# Shaping a minibinder against a Streptomyces SseB domain protein

Target sequence: MGAFLRGEGDSRALVEAVRGAELLLPLLGEGAVWTADSDDIRWLFAFTGTREMHTFLQQKWEAAEPGELPAELARYARYVAVNGEELLHELLPAWVGRDRVPMGVVVDVSSASRAFLPPVSGIVPDRIALDKQSVTDGEAVAW

Starting binder sequence: MKIPKNIRELVLLFAKLQWELERASSEEREKILKELEEIWEVFFYAIYLKNGKKGGNFYFFRII

Predicted starting complex, target first:
């Protein structure tokens, strides 16, 4: 069973645990954070410890094709530590407002204890939650 | 239940299932939890495994 969670099932417990946690955001280059886009949702990779972060970076390095990642910088783990509450309630809203791309968070993705924090009410503020926004059939066309 | 492959639709299904979980009987709860676990497996594949096998979707943002 995933870390969602060992029979609790309630995203509130997950969010409370994340709010109280210090999360490491690995940096690349001049302070860029690691993300992945999937179907127009951007997912931020965050980690509860340096061991979990190192495992992720090593897996990404091993999976990368030659030249895809900066050789020396990708292997030298710089990071910033952020409070989980600040991440979910201040940083994500600022980044979503700036880039207009919905964002979720993945915690400890390379671990069996991984957690997915999708951009929904109860996890992120309602103003950036997908289930609190209108979706129209015609919105796929840029007008 | 059919699990969407589009991640945006999957996030919306996740939200619906969480709402239902809060109101579920003990018997309904196990079925809903199993569906949520399936959604997490799709998230894991789409967000990490698919992108990690091929480059392309790693977008870096400055924090400042």
């Amino acid at each position: 069973m995933g870390a969602f969670l060992r029979g609790e099932g309630d995203s509130r417990a997950l969010v409370e645990a994340v709010r109280g946690a210090e999360l490491l955001l690995p940096l690349l280059g001049e302070g860029a954070v690691w993300t992945a886009d999937s179907d127009d949702i951007r997912w931020l990779f965050a980690f509860t410890g340096t061991r979990e972060m190192h495992t992720f970076l090593q897996q990404k390095w091993e999976a990368a094709e030659p030249g895809e990642l900066p050789a020396e910088l990708a292997r030298y783990a710089r990071y910033v530590a952020v409070n989980g509450e600040e991440l979910l309630h201040e940083l994500l809203p600022a980044w979503v407002g700036r880039d207009r791309v919905p964002m979720g968070v993945v915690v400890d993705v390379s671990s069996a204890s991984r957690a997915f924090l999708p951009p929904v009410s109860g996890i992120v503020p309602d103003r950036i939650a997908l289930d609190k926004q209108s979706v129209t059939d015609g919105e796929a066309v840029a007008w | 239940m059919k699990i969407p492959k589009n991640i945006r639709e999957l996030v919306l299904l996740f939200a619906k299932l969480q709402w239902e979980l809060e109101r579920a009987s003990s018997e309904e709860r196990e079925k809903i939890l199993k569906e949520l676990e399936e959604i997490w497996e799709v998230f894991f594949y789409a967000i990490y495994l698919k992108n990690g096998k091929k480059g392309g979707n790693f977008y870096f943002f400055r924090i400042i």

The target is an SseB protein N-terminal domain-containing protein from Streptomyces, possibly just one domain of it. The site includes the target's aromatic Trp43, Phe45 and Phe116, loop residues around Pro118 and Leu130, and a strand around Val33. The 64-residue binder meets it with two helices and a short strand.

All structures and outcomes here are computed, not measured. Each variant mutates the running best, initially the starting binder. Residues belong to the binder unless labelled as the target's.

## Variant 1

Phe14 in the first helix rests on target Pro118 and Val120, while loop residue Gly55 grazes target Glu68. What do F14L and G55Y do?

Result: The modelled interaction gets much weaker, and the binder cannot be placed reliably. Lost aromatic packing or reduced loop flexibility could be responsible.

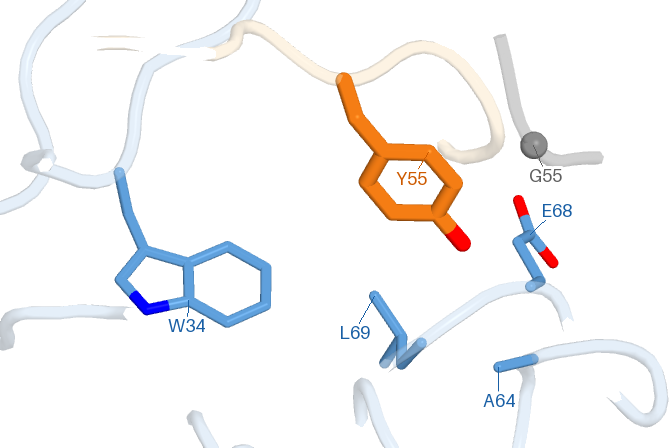
G55Y laid onto the earlier pose near target Trp34, Glu68 and Leu69, with the old side chain gray, the new one orange and target residues blue. Here and below, any dashes link polar atoms that lie close in one sampled model; the discussion ignores those that don't recur across predictions.

## Variant 2

Leu12 in the first helix contacts target Leu130 and Asp131, and strand residue Phe61 meets target Val33. How do L12W and F61Q fare?

Result: They weaken the modelled interaction. Trp12 keeps only target Asp131, Gln61 merely brushes target Trp95 and Arg98, and Arg8 and Val11 lose target Leu130. Reduced hydrophobic packing is the likely cost.

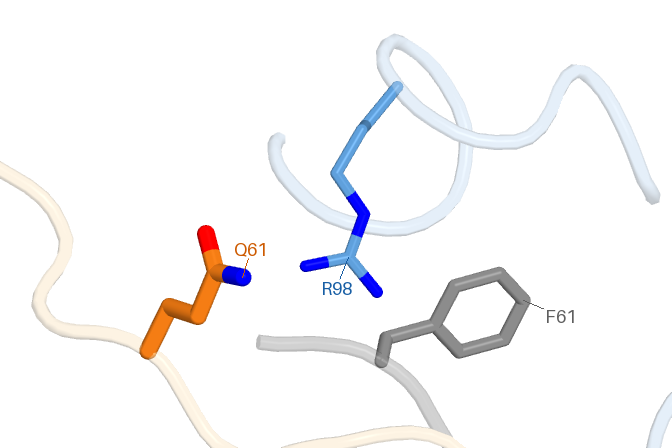
F61Q near target Arg98, with the old binder laid onto the new pose.

## Variant 3

Val11 sits among target Ile41, Pro118, Pro119 and Leu130, while strand residue Phe60 skims target Ala32 and Val33. What follows from V11L and F60P?

Result: The modelled interaction gets weaker. Leu11 trades target Pro118 for Val120, Pro60 reaches target Leu28, and Ile7 loses its hydrogen bond to target Asp39. Leucine may displace the first helix, or proline may distort the strand.

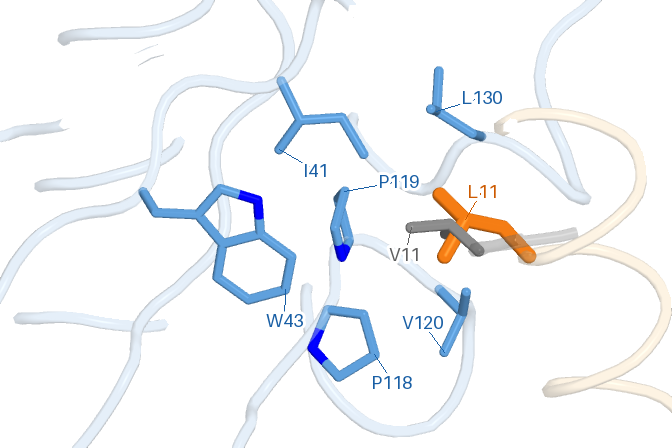
V11L among target Ile41, Pro118, Val120 and Leu130.

## Variant 4

Ile7 makes a backbone hydrogen bond to target Asp39, and Phe44 in the second helix covers target Val109, Arg114 and Phe116. What about I7H with F44E?

Result: A much weaker modelled interaction follows, with no dependable placement. Putting a charge against a largely hydrophobic patch is plausibly costly, though histidine may contribute.

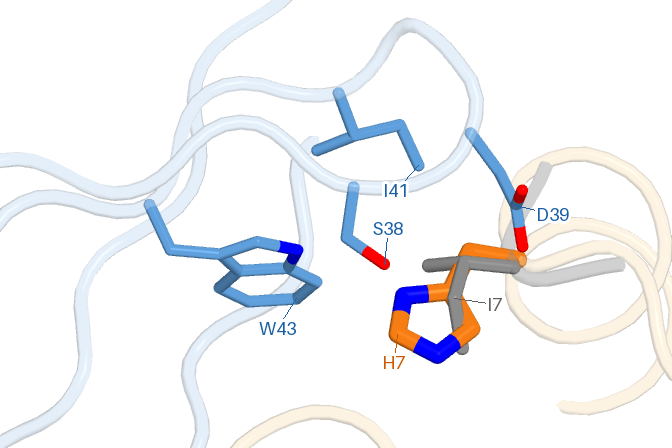
I7H near target Ser38, Asp39, Ile41 and Trp43.

## Variant 5

Phe43 lies against target Trp43, Phe116 and Pro118, and Phe44 against target Val109, Arg114 and Phe116. How do F43W and F44Y compare?

Result: The modelled interaction weakens. Both rings keep their partners, but Phe14 loses target Val120, Tyr48 loses target Phe45, and Gln18 loses its hydrogen bond to target Ser11. The bulkier tryptophan may nudge both helices.

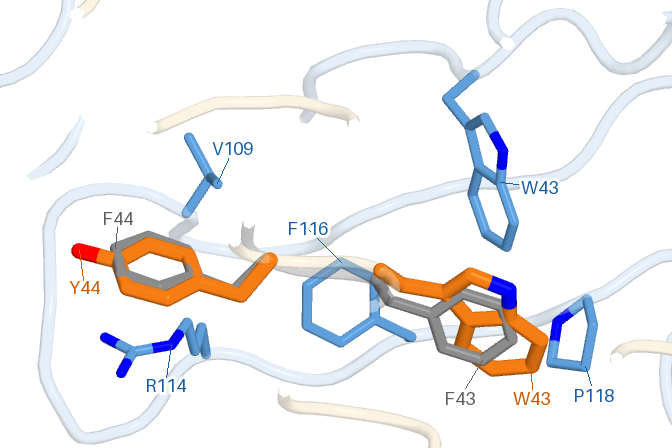
F43W and F44Y against target Trp43, Arg114 and Phe116.

## Variant 6

Leu12 touches target Leu130 and Asp131, while Phe43 meets target Trp43, Phe116 and Pro118. What happens with L12M and F43S?

Result: The modelled interaction is far weaker, and the binding geometry becomes uncertain. Small, polar serine probably cannot replace the ring, although methionine's effect is not separated out.

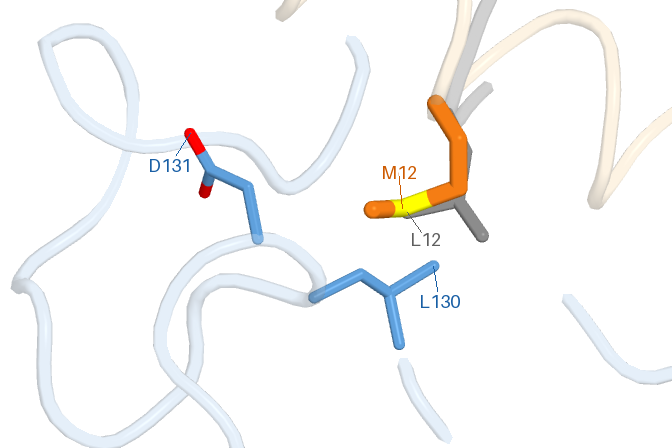
L12M beside target Leu130 and Asp131.

## Variant 7

Phe43 and Ile47, a helical turn apart, share target Trp43 and Phe116, and Ile47 also reaches target Phe45 and Val106. What do F43I and I47W bring?

Result: They greatly weaken the modelled interaction, leaving no trustworthy arrangement. Both positions stay hydrophobic, which suggests that shape matters here too.

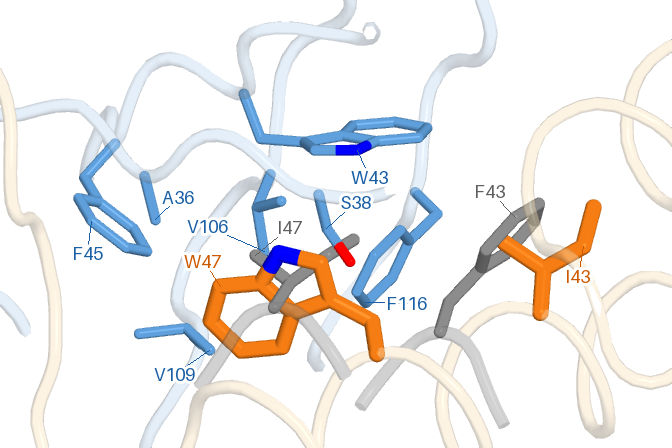
F43I and I47W near target Trp43, Phe45, Val106 and Phe116.

## Variant 8

Lys54 has no stable target partner, and Phe60 lightly touches target Ala32 and Val33. What is the effect of K54R and F60H?

Result: The modelled interaction stays about the same, so neither is kept. Arg54 makes a backbone hydrogen bond to target Lys60, and His60 grazes target Arg98. Both side chains seem peripheral.

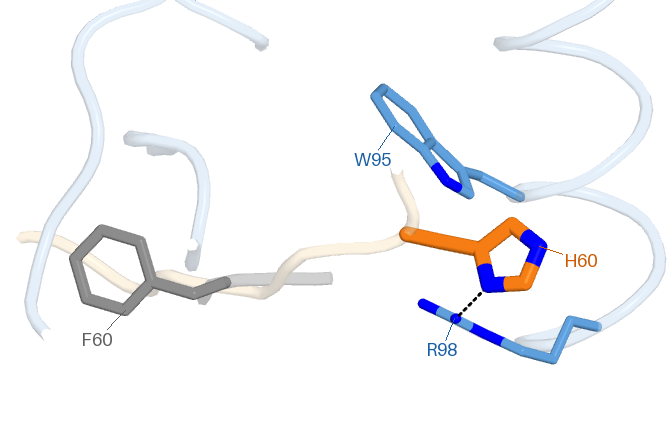
F60H near target Trp95 and Arg98, with the old binder laid onto the new pose.

## Variant 9

Ile7 contacts target Asp39, and Phe44 covers target Val109, Arg114 and Phe116. How does I7V with F44Y fare?

Result: The modelled interaction gets stronger, making this the running best. Val7 keeps target Asp39 and adds target Ser38 and Trp43, while Ala46 gains a backbone hydrogen bond to that serine. Tyr44 retains the old partners. Smaller valine may allow closer seating, but neither mutation is tested alone.

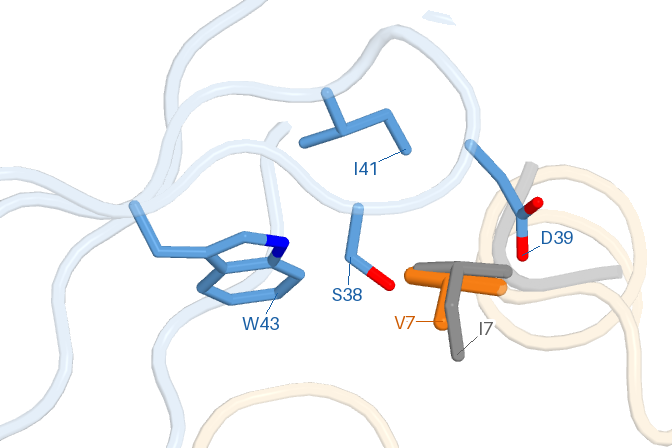
I7V beside target Ser38, Asp39 and Trp43.

## Variant 10

Val7 meets target Ser38, Asp39 and Trp43, and Val11 nestles among target Ile41, Trp43, Pro118, Pro119 and Leu130. What do V7F and V11Y do?

Result: The modelled interaction weakens sharply. Phe7 keeps only target Asp39, and Tyr11 loses both target prolines. The rings are probably too large for these spaces.

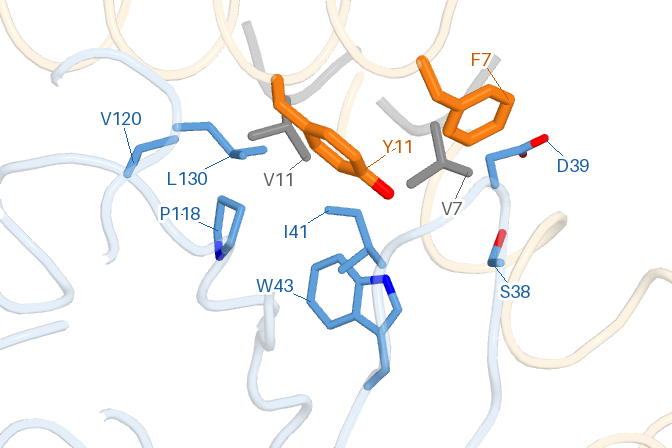
V7F and V11Y near target Asp39, Ile41, Trp43 and Leu130.

## Variant 11

Ala46 has a backbone hydrogen bond to target Ser38, and Phe60 now rests on target Ala32. What comes of A46S and F60H?

Result: The modelled interaction is essentially unchanged, and the running best stands. Ser46 loses that bond, while His60 keeps target Ala32 and gains a backbone hydrogen bond to target Arg98. These changes may offset each other.

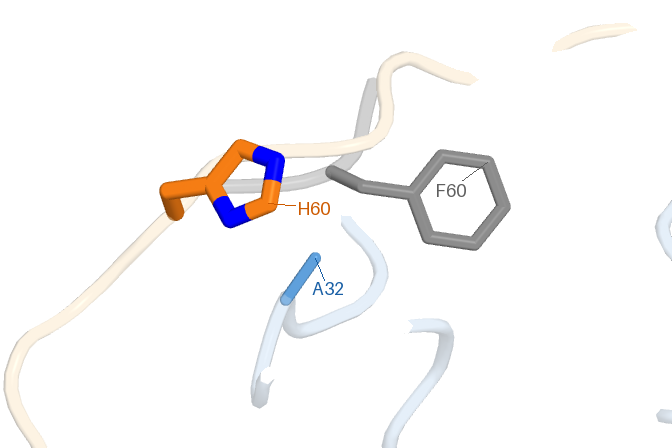
F60H beside target Ala32, with the old binder laid onto the new pose.

## Variant 12

Glu22 in the first helix brushes target Arg12, and Leu36 in the second skims target Gly9. What about E22R and L36F?

Result: The modelled interaction holds roughly level, and neither is adopted. Arg22 leans on target Arg12 despite their like charges, while Phe36 stays marginal. Both positions probably lie at the interface's rim.

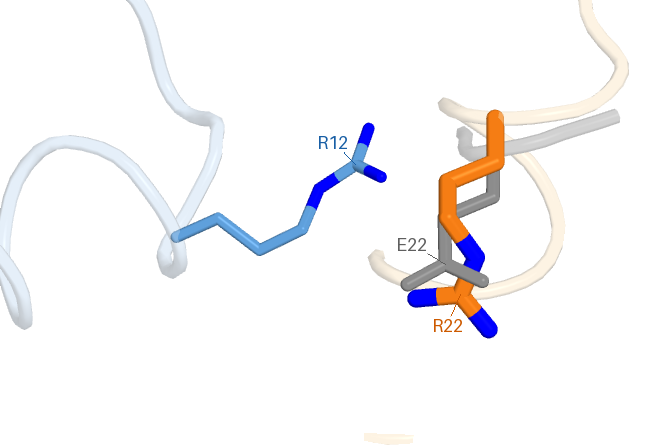
E22R beside target Arg12.

## Variant 13

Glu37 lacks a lasting target contact, whereas Tyr44 covers target Val109, Arg114 and Phe116. What happens with E37L and Y44A?

Result: The modelled interaction gets much weaker. Ala44 reaches only target Phe116, and Leu37 just grazes target Leu5. Removing the ring likely leaves the patch poorly covered.

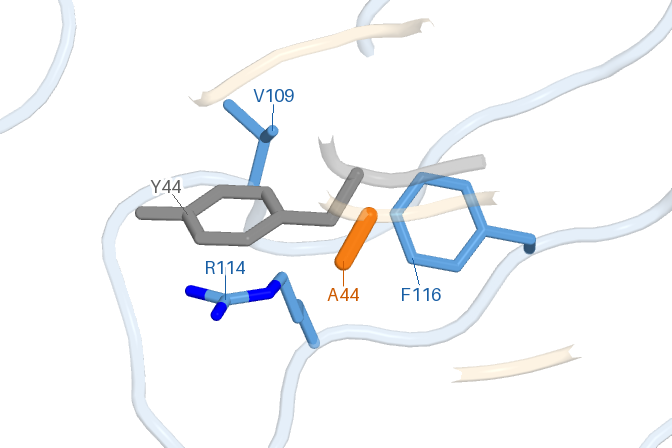
Y44A against target Val109, Arg114 and Phe116.

## Variant 14

In the second helix, Trp40 lies against target Leu14, Ala115 and Phe116, and Gly52 hardly reaches target Ala63. How do W40S and G52L fare?

Result: The modelled interaction strengthens, and both enter the running best. Ser40 only brushes target Phe116, but Leu52 settles against target Lys60 and Ala63, and Glu22 gains a salt bridge with target Arg12. The new packing may outweigh the lost ring, or removing tryptophan may ease the fit.

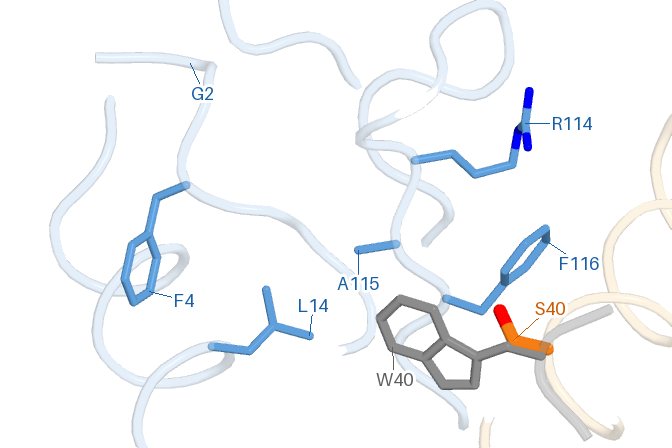
W40S near target Leu14, Ala115 and Phe116.

## Variant 15

Leu13 has no regular target partner, while Tyr44 covers target Val109, Arg114 and Phe116 and now hydrogen-bonds to that arginine. What do L13I and Y44E bring?

Result: A far weaker modelled interaction emerges. Ile13 remains uninvolved, and Glu44 forms a salt bridge with target Arg114 but loses target Val109. Charge pairing apparently cannot replace aromatic packing here.

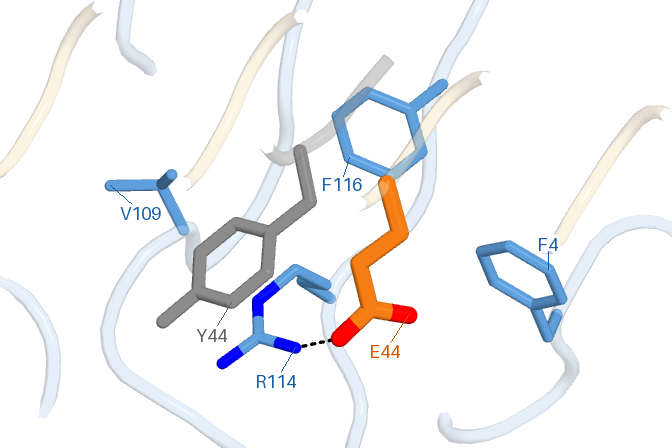
Y44E near target Val109, Arg114 and Phe116.

## Variant 16

Ala15 contacts target Val120 and Asp131, and Phe43 meets target Trp43 and Phe116. What follows from A15L and F43V?

Result: The modelled interaction becomes much weaker. Val43 loses target Trp43. Leu15 keeps its partners, but Leu12 loses target Leu130 and Asp131. Valine may underfill its space while leucine pushes the first helix outward.

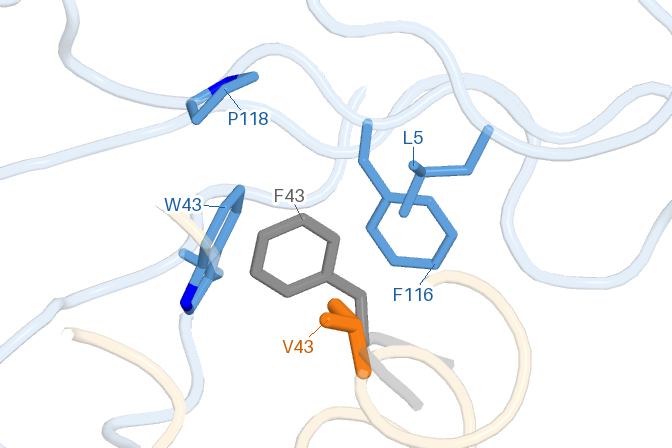
F43V near target Trp43, Phe116 and Pro118.

## Variant 17

Ala46 makes a backbone hydrogen bond to target Ser38, and strand residue Tyr59 rests against target Asp37 and Arg42. What do A46Q and Y59D do?

Result: They make the modelled interaction stronger and are carried forward. Gln46 loses that bond, but Asp59 pairs backbone to backbone with target Thr35, and Ile63 gains a backbone hydrogen bond to target Arg98. Better strand pairing is a plausible reason, though the mutations' effects are not separated.

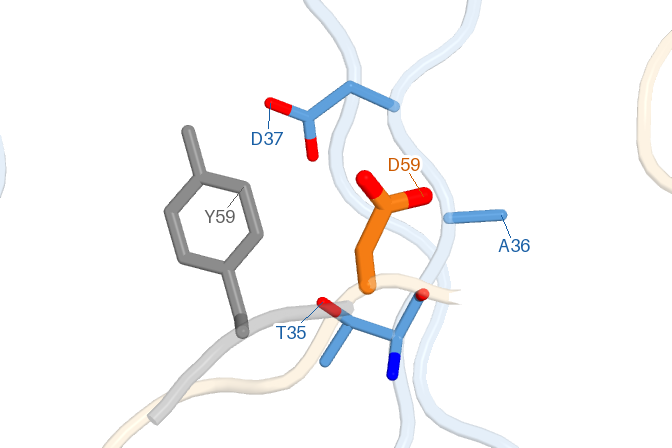
Y59D near target Thr35, Ala36 and Asp37, with the old binder laid onto the new pose.

## Variant 18

Loop residue Asn6 touches target Asp39, and Phe14 spans target Pro118, Val120 and Ile123. How do N6Q and F14M compare?

Result: The modelled interaction weakens greatly. Gln6 scarcely reaches target Asp39, and Met14 keeps only target Pro118. Flexible methionine probably covers this loop less well than a broad ring.

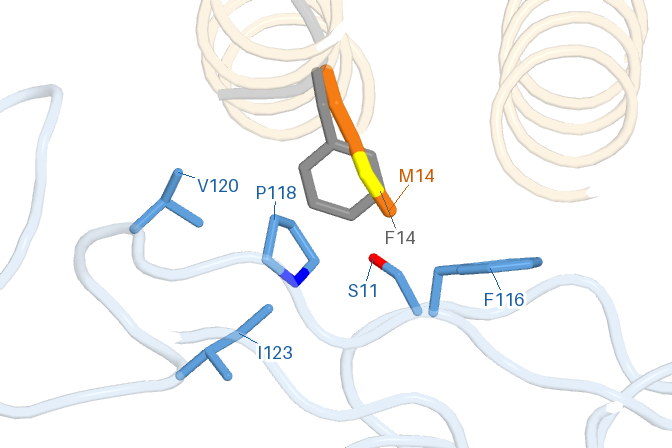
F14M near target Pro118, Val120 and Ile123.

## Variant 19

Gln18 hydrogen-bonds to target Ser11. Phe61 pairs with the backbone of target Val33 and contacts target Thr35, Arg42, Trp95, Arg98 and Asp99. What about Q18D and F61T?

Result: The modelled interaction changes little, so neither is kept. Both hydrogen bonds survive, and Thr61 exchanges the ring's packing for a hydrogen bond to target Thr35. Backbone pairing may matter more here than the ring.

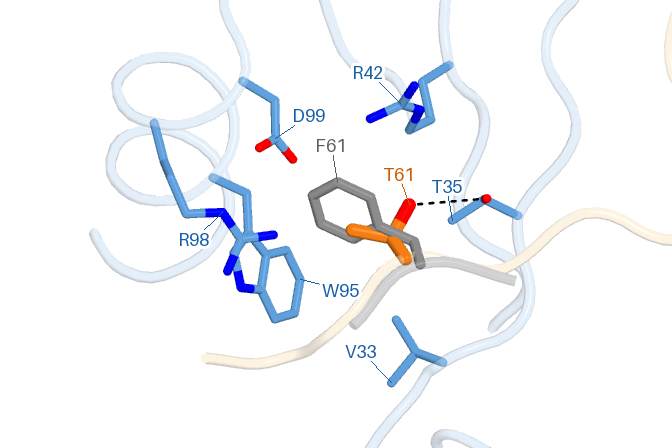
F61T near target Val33, Thr35, Trp95 and Arg98.

## What this target wants from a binder

The best design overall carries I7V, W40S, F44Y, A46Q, G52L and Y59D. Its modelled interaction is much stronger than the starting binder's, and its interface is predicted with confidence.

Final sequence: MKIPKNVRELVLLFAKLQWELERASSEEREKILKELEEISEVFYYQIYLKNLKKGGNFDFFRII

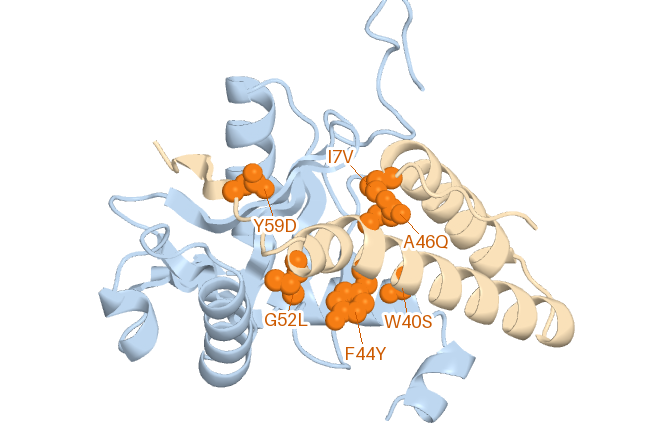
The final complex, with the target pale blue, the binder pale orange and side chains that differ from the start as orange spheres.

Because mutations come in pairs, preferences at single positions are inferences. In the first helix, the predictions favor compact valines at 7 and 11 near target Trp43, and phenylalanine at 14 across target Pro118, Val120 and Ile123.

In the second helix, they favor phenylalanine at 43 against target Trp43 and Phe116, and an aromatic ring at 44 over target Val109 and Arg114. Ile47 and Tyr48 complete this hydrophobic face, and Leu52 extends it to target Ala63. In the strand, they favor backbone pairing from positions 59 and 61 to target Thr35 and Val33, which some polar side chains can accommodate.

The predictions argue against extra bulk at 7, 11, 15 and 47, against removing the rings at 14, 43 and 44, and against trading aromatic packing at 44 for a salt bridge.